# Minibinder changes against a HicB family protein

The target was a predicted nuclease of the RNase H fold, HicB family, from Lachnospiraceae.

Target sequence: MSNKIAYPVVLTPDECGYLVYVPAFNIDTSGENMADAMEMARDAIGIIGIEYQDQGIELPSVDSGKIVTEKDDIVTYVDIDFDTYRLKCDNKKVRKNVTIPYYLNVKAEKLGLNFSRILEEALLAKVGY

Starting binder: MDEEEREERRRRRLFKRALRAFENYLFLYRRGGFSERILELLLKMLARFVKRIRNEDERRRLIEQIKNFFESFGADDLFDRFLRFYRQ

Predicted complex (target, then binder):
Amino acid sequence: MSNKIAYPVVLTPDECGYLVYVPAFNIDTSGENMADAMEMARDAIGIIGIEYQDQGIELPSVDSGKIVTEKDDIVTYVDIDFDTYRLKCDNKKVRKNVTIPYYLNVKAEKLGLNFSRILEEALLAKVGY
Amino acid sequence: MDEEEREERRRRRLFKRALRAFENYLFLYRRGGFSERILELLLKMLARFVKRIRNEDERRRLIEQIKNFFESFGADDLFDRFLRFYRQ
Repeated sequence: MSNKIAYPVVLTPDECGYLVYVPAFNIDTSGENMADAMEMARDAIGIIGIEYQDQGIELPSVDSGKIVTEKDDIVTYVDIDFDTYRLKCDNKKVRKNVTIPYYLNVKAEKLGLNFSRILEEALLAKVGY
Repeated sequence: MDEEEREERRRRRLFKRALRAFENYLFLYRRGGFSERILELLLKMLARFVKRIRNEDERRRLIEQIKNFFESFGADDLFDRFLRFYRQ
């Protein structure tokens, strides 16, 4: 079964559409209309959420307590399946934390080696490229 | 307070929130640098916010604030990337 999570989103209408606030992630964005605003919110949640997962940071709780609103604010919810969202973000680089022996680090830095490029080449060789 | 002053005050508040969002992801940068995904989100978000502003003087002031922010971070290339999103 897919793991959809729904996060609250505050939409504030203005002269150009909507300003968007996602309390759980403390992020702001905007949209030209409500559909665009909800899509922008989903993208913000998705990109930040998969980065949290990649770094081992726990996703924010969906239960953020009382949501502070102003006049004309609209509170809605945006669902997301992070596994599906990752598939949409194909060809994106990922960050991995690694440890290497101290003597290799010293020698590699003296040679000015690009650690990321060397790792990519090694992985390509392993997967058959 | 008239409607225009109220809207300007709201826009200033929301711009500050957008910059706070950028600062919130600084801890990710310090632990391993910016993810390109987060960087692109932040640049797109700022560009869309500035594009929505019809007052030319206000737009120029915000663009200058964004420029100064990236310069203080040592990231002049990020301002150039912001401009590319802004001009789309």

All structures and binding outcomes described here were computed, not measured in a laboratory.

## R17→Y/R37→L/L41→N

According to the model, R17→Y/R37→L/L41→N likely diminished binding. Neither this candidate nor the starting binder could be placed reliably on the target, so contacts could not explain the difference. The starting binder remained the parent, the best design so far.

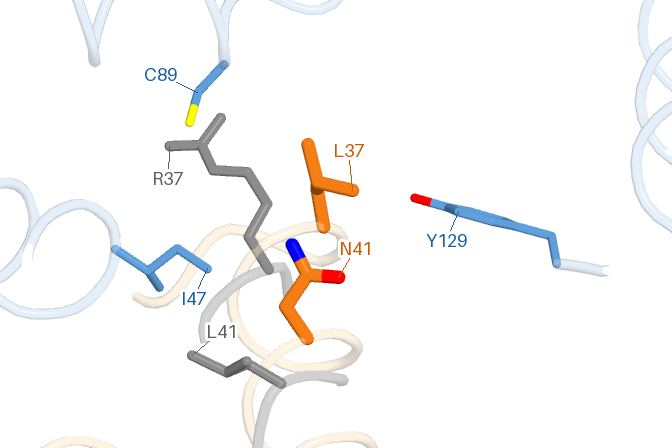
R37→L/L41→N near target I47, C89 and Y129, with the old binder overlaid on the new placement, old side chains in gray, new ones in orange and target residues in blue. Here and below, any dashes link polar atoms that lie close in one sampled model; the text follows the consensus of the predictions, so the two can differ.

## G32→K/I38→L/R54→K

The G32→K/I38→L/R54→K candidate far outperformed the parent in predicted binding. The binder now took a defined position, with L38 in helix 2 resting against target E51. Binder K32 only grazed target Q55, as binder K54 did target E15. Leucine may have fitted better than the β-branched isoleucine, but no single change could be credited. All three were carried forward.

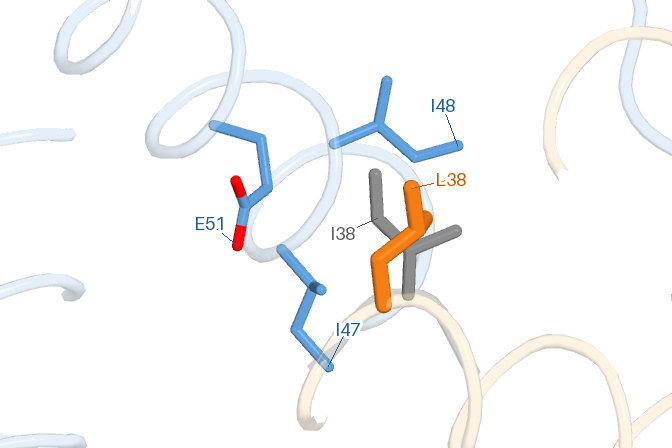
I38→L beside target I47, I48 and E51.

## E7→K/A18→Q/Y25→Q

Taken together, E7→K/A18→Q/Y25→Q appeared to disfavor binding in the model. Binder Y25, in helix 1, had hydrogen-bonded to the backbone of target F25 and lain against target I27, I48 and Y52. Glutamine kept none of this, and losing an aromatic ring from that hydrophobic patch was the likeliest cause. Binder Q18 pressed against target D28, binder R37 traded target C89 for salt bridges to E51 and D54, and binder position 7 made no lasting contact.

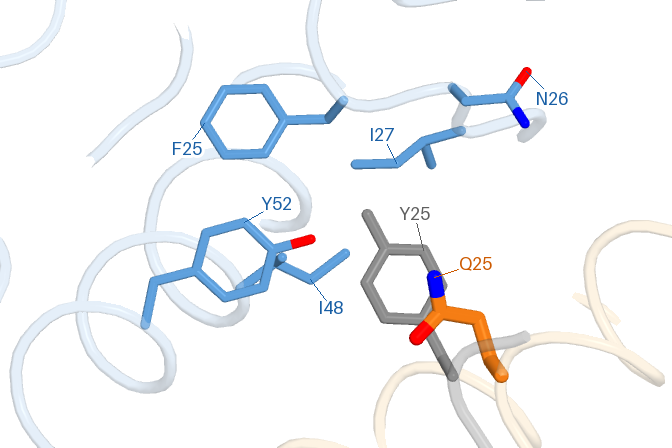
Y25→Q with target F25, N26, I27, I48 and Y52.

## A21→S/L38→V

Following A21→S/L38→V, the complex showed improved predicted binding. In helix 1, binder S21 sat against target N26, which alanine had only brushed, while the smaller V38 kept the contact with target E51. Binder A18 settled onto target D28, and binder Y25 stopped packing against target Y52. A closer fit along the target strand may have helped, though neither change was isolated. This candidate became the parent.

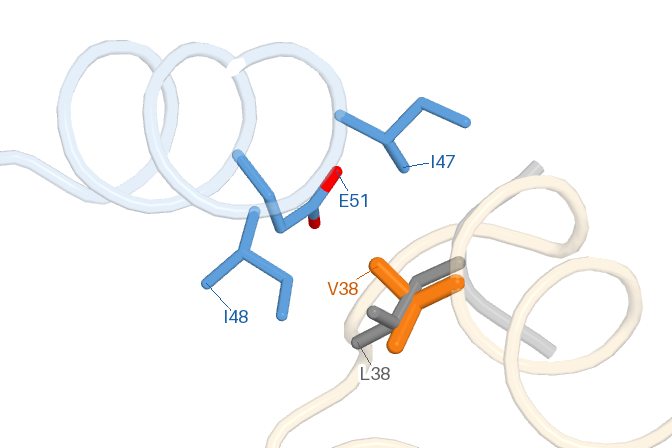
L38→V next to target I47, I48 and E51.

## Y25→Q/F34→M

In the Y25→Q/F34→M candidate, predicted recognition of the target was far poorer. Binder Q25 still met target I48 but lost tyrosine's contact with I27 and its hydrogen bonds to target Y52 and the F25 backbone. In the binder's loop, F34 had nestled among target E51, Y52, Q55 and I57, whereas methionine hardly reached E51. Flexible side chains apparently could not replace the two broad, rigid rings.

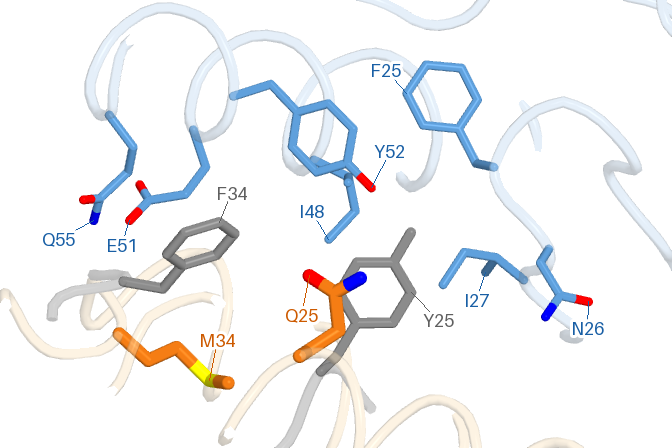
Y25→Q/F34→M with target F25, I27, I48, E51, Y52 and Q55.

## R13→K/A18→Q/Y25→L

Here R13→K/A18→Q/Y25→L sharply lowered predicted binding. Binder L25 only skimmed target I27 and I48 and had no hydroxyl to make tyrosine's hydrogen bonds, suggesting that hydrophobicity alone was not enough. Binder K13 also lost arginine's salt bridge to target E70. A new hydrogen bond from binder Q18 to the backbone of target D28 evidently did not compensate.

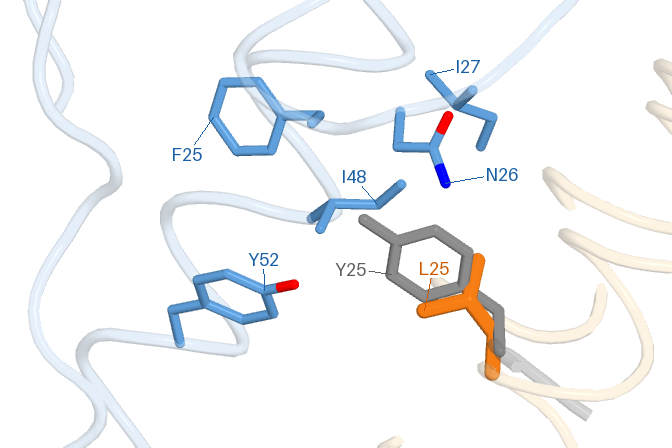
Y25→L among target F25, N26, I27, I48 and Y52.

## S35→N/R37→V

According to the model, S35→N/R37→V likely diminished binding greatly. Binder S35, in the loop, had held target E51 through both backbone and side-chain hydrogen bonds. Asparagine bonded instead to the backbone of target C89, a residue that binder V37 also contacted. The binder moved, and its Y25 lost both hydrogen bonds. The small serine may have helped keep the loop in register.

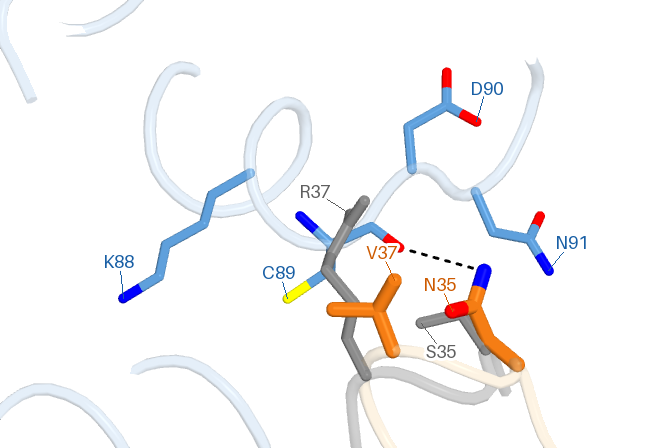
S35→N/R37→V near target K88, C89, D90 and N91, with the old binder overlaid on the new placement.

## R11→H/L42→F

The R11→H/L42→F candidate roughly paralleled the parent in predicted binding. In helix 1, binder position 11 exchanged a salt bridge with target E15 for a hydrogen bond to target D14 and contact with L19. In helix 2, F42 brushed target I48 much as leucine had brushed I27. Gains and losses seemed to cancel, and the parent was kept.

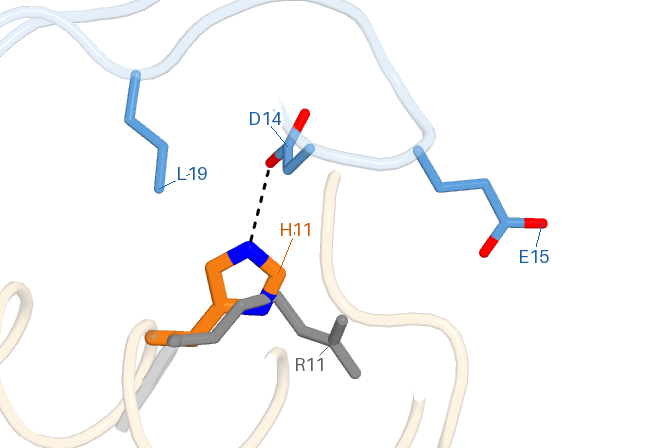
R11→H with target D14, E15 and L19.

## R13→K/K54→H

As a pair, R13→K/K54→H appeared binding-neutral in the model. The shorter lysine at binder position 13 gave up the salt bridge to target E70, and binder loop position 54 had no stable partner before or after. That salt bridge therefore seemed to contribute little, as is common for exposed ion pairs. Neither change was kept.

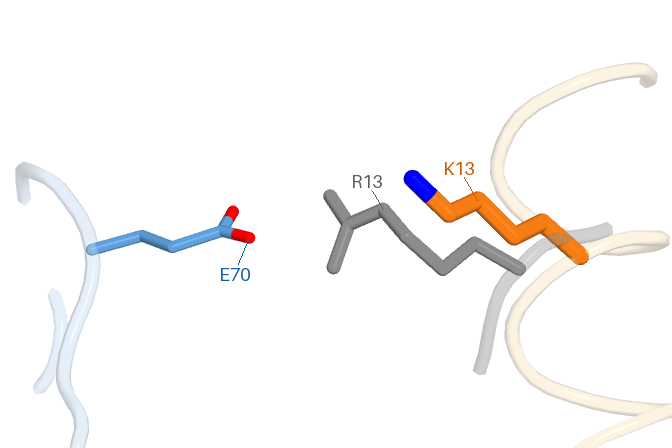
R13→K and target E70.

## R10→N/Y25→L

Following R10→N/Y25→L, the complex showed severely impaired predicted binding. Binder R10 had touched target T12 and hydrogen-bonded to the P13 backbone, but neither N10 nor L25 engaged the target consistently. The binder shifted, and its F34 came away from target Y52 and I57. This fitted a role for tyrosine in seating the binder, although R10→N may have added to the loss.

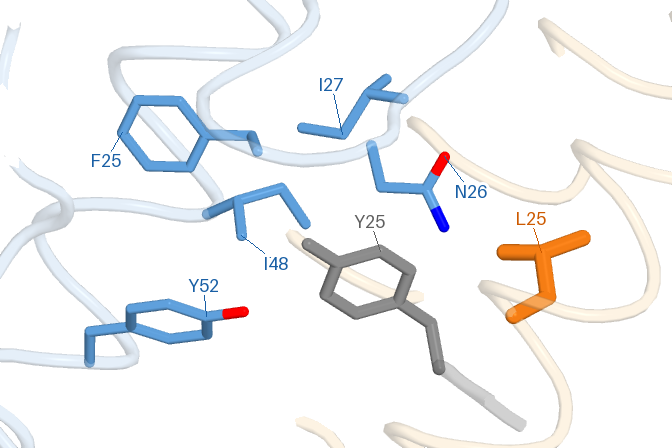
Y25→L near target F25, N26, I27, I48 and Y52.

## Y25→L/F34→L

In the Y25→L/F34→L candidate, modelled recognition of the target was far poorer. Neither leucine held a lasting contact where the rings had covered target I27, I48, Y52 and I57. The backbone hydrogen bonds from binder G33 to target Q55 and from binder S35 to target E51 also disappeared. The aromatic pair probably both buried surface and positioned the loop.

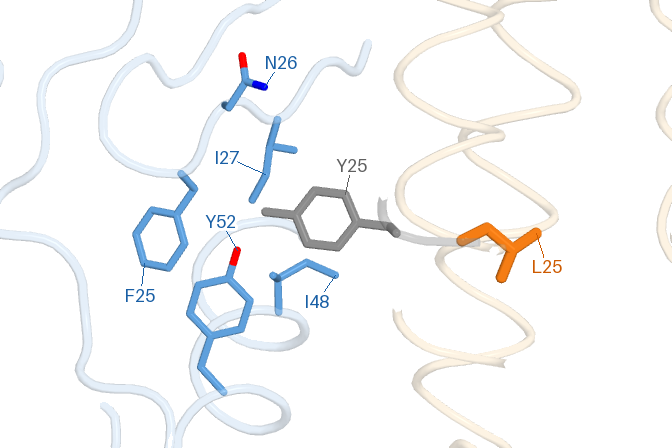
Y25→L alongside target F25, N26, I27, I48 and Y52.

## L42→F/R48→W

Here L42→F/R48→W lowered predicted binding. Binder R48, in helix 2, had formed a salt bridge with target D36 and leaned on M40. Tryptophan lay against target G17, Y18 and S30 instead, the binder was repositioned, and its F42 found no regular partner. Since L42→F had been tolerated in an earlier pairing, the bulky, uncharged tryptophan was the likelier cause.

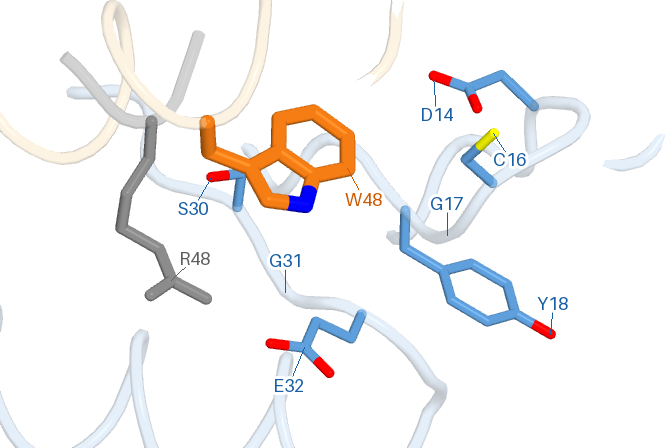
R48→W with target G17, Y18, S30 and their neighbors.

## R13→E/F49→L

According to the model, R13→E/F49→L likely had little effect on binding. Even reversing the charge at binder position 13, which broke the salt bridge to target E70, carried no evident cost. In helix 2, L49 retained phenylalanine's contact with target T29 and exchanged target L19 for D28, so a ring seemed dispensable there. The parent stayed as it was.

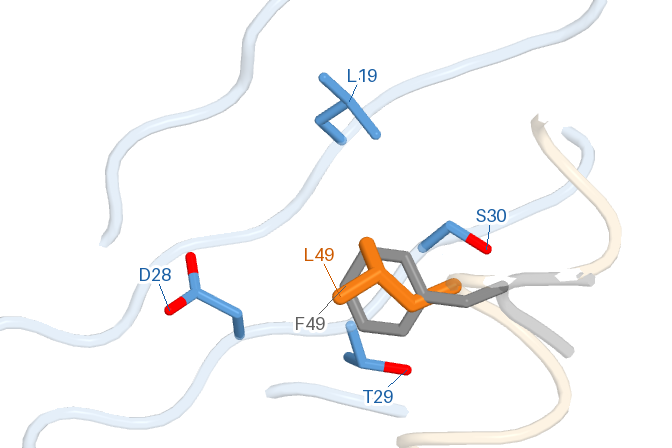
F49→L beside target L19, D28, T29 and S30.

## S35→R/R37→K/V38→F

The S35→R/R37→K/V38→F candidate fell far short of the parent in predicted binding. Binder S35 and V38 had both engaged target E51, but the model could no longer place the binder with confidence. Two much larger side chains may have crowded the start of helix 2, though there were no reliable new contacts to confirm this.

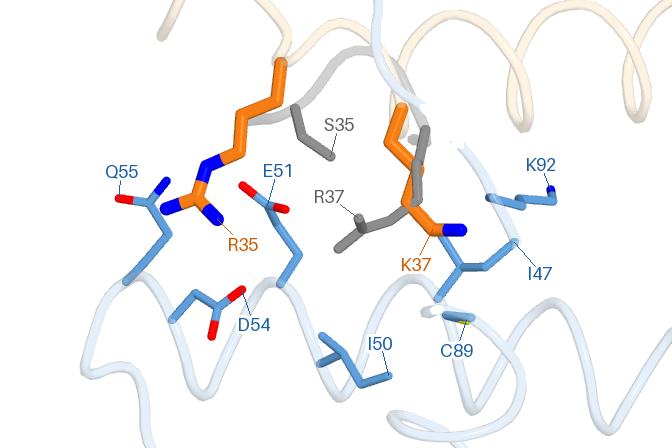
S35→R/R37→K overlaid on the parent's placement, near target I47, I50, E51, D54 and Q55.

## K44→T/K54→R

Taken together, K44→T/K54→R appeared neutral for computed binding. In helix 2, the shorter T44 kept only a trace of lysine's contact with target M40, and binder position 54 remained unengaged. Binder Y25 gained packing against target Y52, while binder R13 lost its salt bridge. The M40 contact seemed to matter little, and the parent was retained.

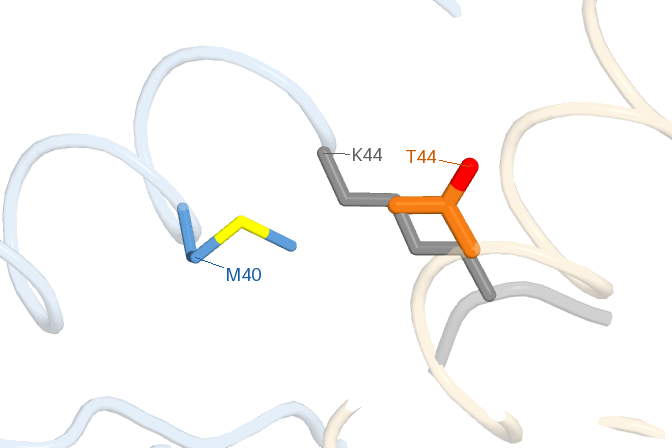
K44→T and target M40.

## L41→I/R48→M

Following L41→I/R48→M, the complex showed impaired predicted binding. Binder L41, in helix 2, had spanned A44, I47 and I48 on the target helix, whereas isoleucine reached only I47. Binder M48 lost arginine's contacts with target D36 and M40, and the binder slid to a different position. Either the altered branching or the missing charge could have been responsible.

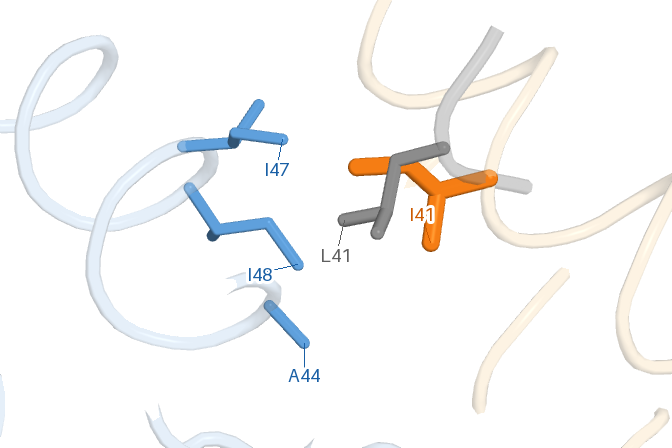
L41→I with target A44, I47 and I48.

## A18→Q/M45→S

In the A18→Q/M45→S candidate, predicted recognition of the target was better. Binder M45, in helix 2, had rested on target I27 and T29, while serine hydrogen-bonded to the backbone of target D28. Binder Q18 contacted D28 as alanine had. Binder S21 gained a hydrogen bond to the target N26 backbone, L42 closed onto target I27 and K54 paired with target E15, although Y25 lost target I27 and its bond to Y52.

Small hydroxyl side chains plausibly suited the strand's exposed backbone. A18→Q had otherwise appeared only alongside replacements of Y25, so its share was unclear. Both changes were kept.

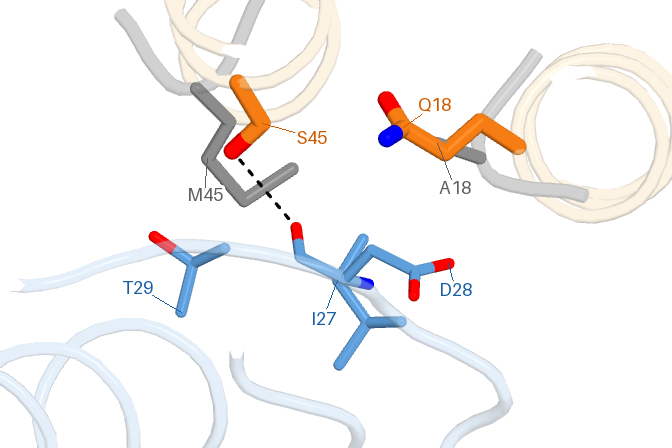
A18→Q/M45→S along target I27, D28 and T29.

## The resulting design

The best design overall carried A18→Q/A21→S/G32→K/I38→V/M45→S/R54→K. It was predicted to bind far better than the starting binder, with a confidently modelled interface.

Final binder: MDEEEREERRRRRLFKRQLRSFENYLFLYRRKGFSERVLELLLKSLARFVKRIKNEDERRRLIEQIKNFFESFGADDLFDRFLRFYRQ

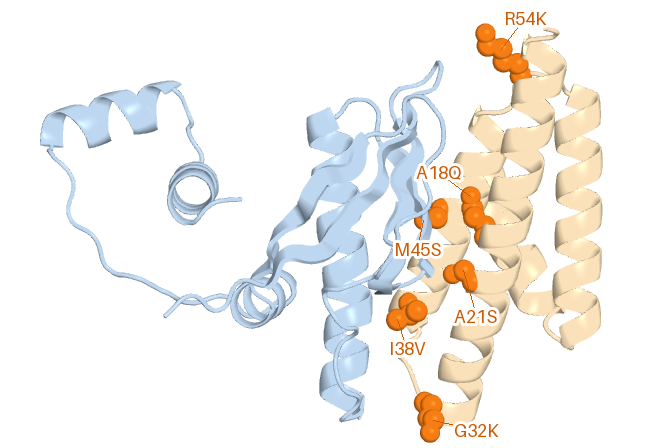
The whole final complex, with the target in pale blue, the binder in pale orange and side chains that differ from the start as orange spheres.

## What the predictions favored

The predictions favored aromatic residues at binder positions 25 and 34: a tyrosine reaching target I48 and the F25 backbone, and a phenylalanine against target E51, Y52, Q55 and I57. Every candidate that replaced Y25 fared worse, though always with other changes, and F34 was replaced only together with it. Along the target helix, the preferred binder had compact S35 and V38 at target E51, and L41 across target A44, I47 and I48.

Along the target strand, the model favored serines at binder positions 21 and 45, bonded to the backbone of target N26 and D28. It also favored arginine at binder position 48, which ended up hydrogen-bonded to target T29. Binder positions 11, 13, 44, 49 and 54 tolerated the substitutions tried. The changes to avoid were those that removed the rings at binder positions 25 and 34, enlarged S35, put a bulky ring at 38 or made 48 hydrophobic.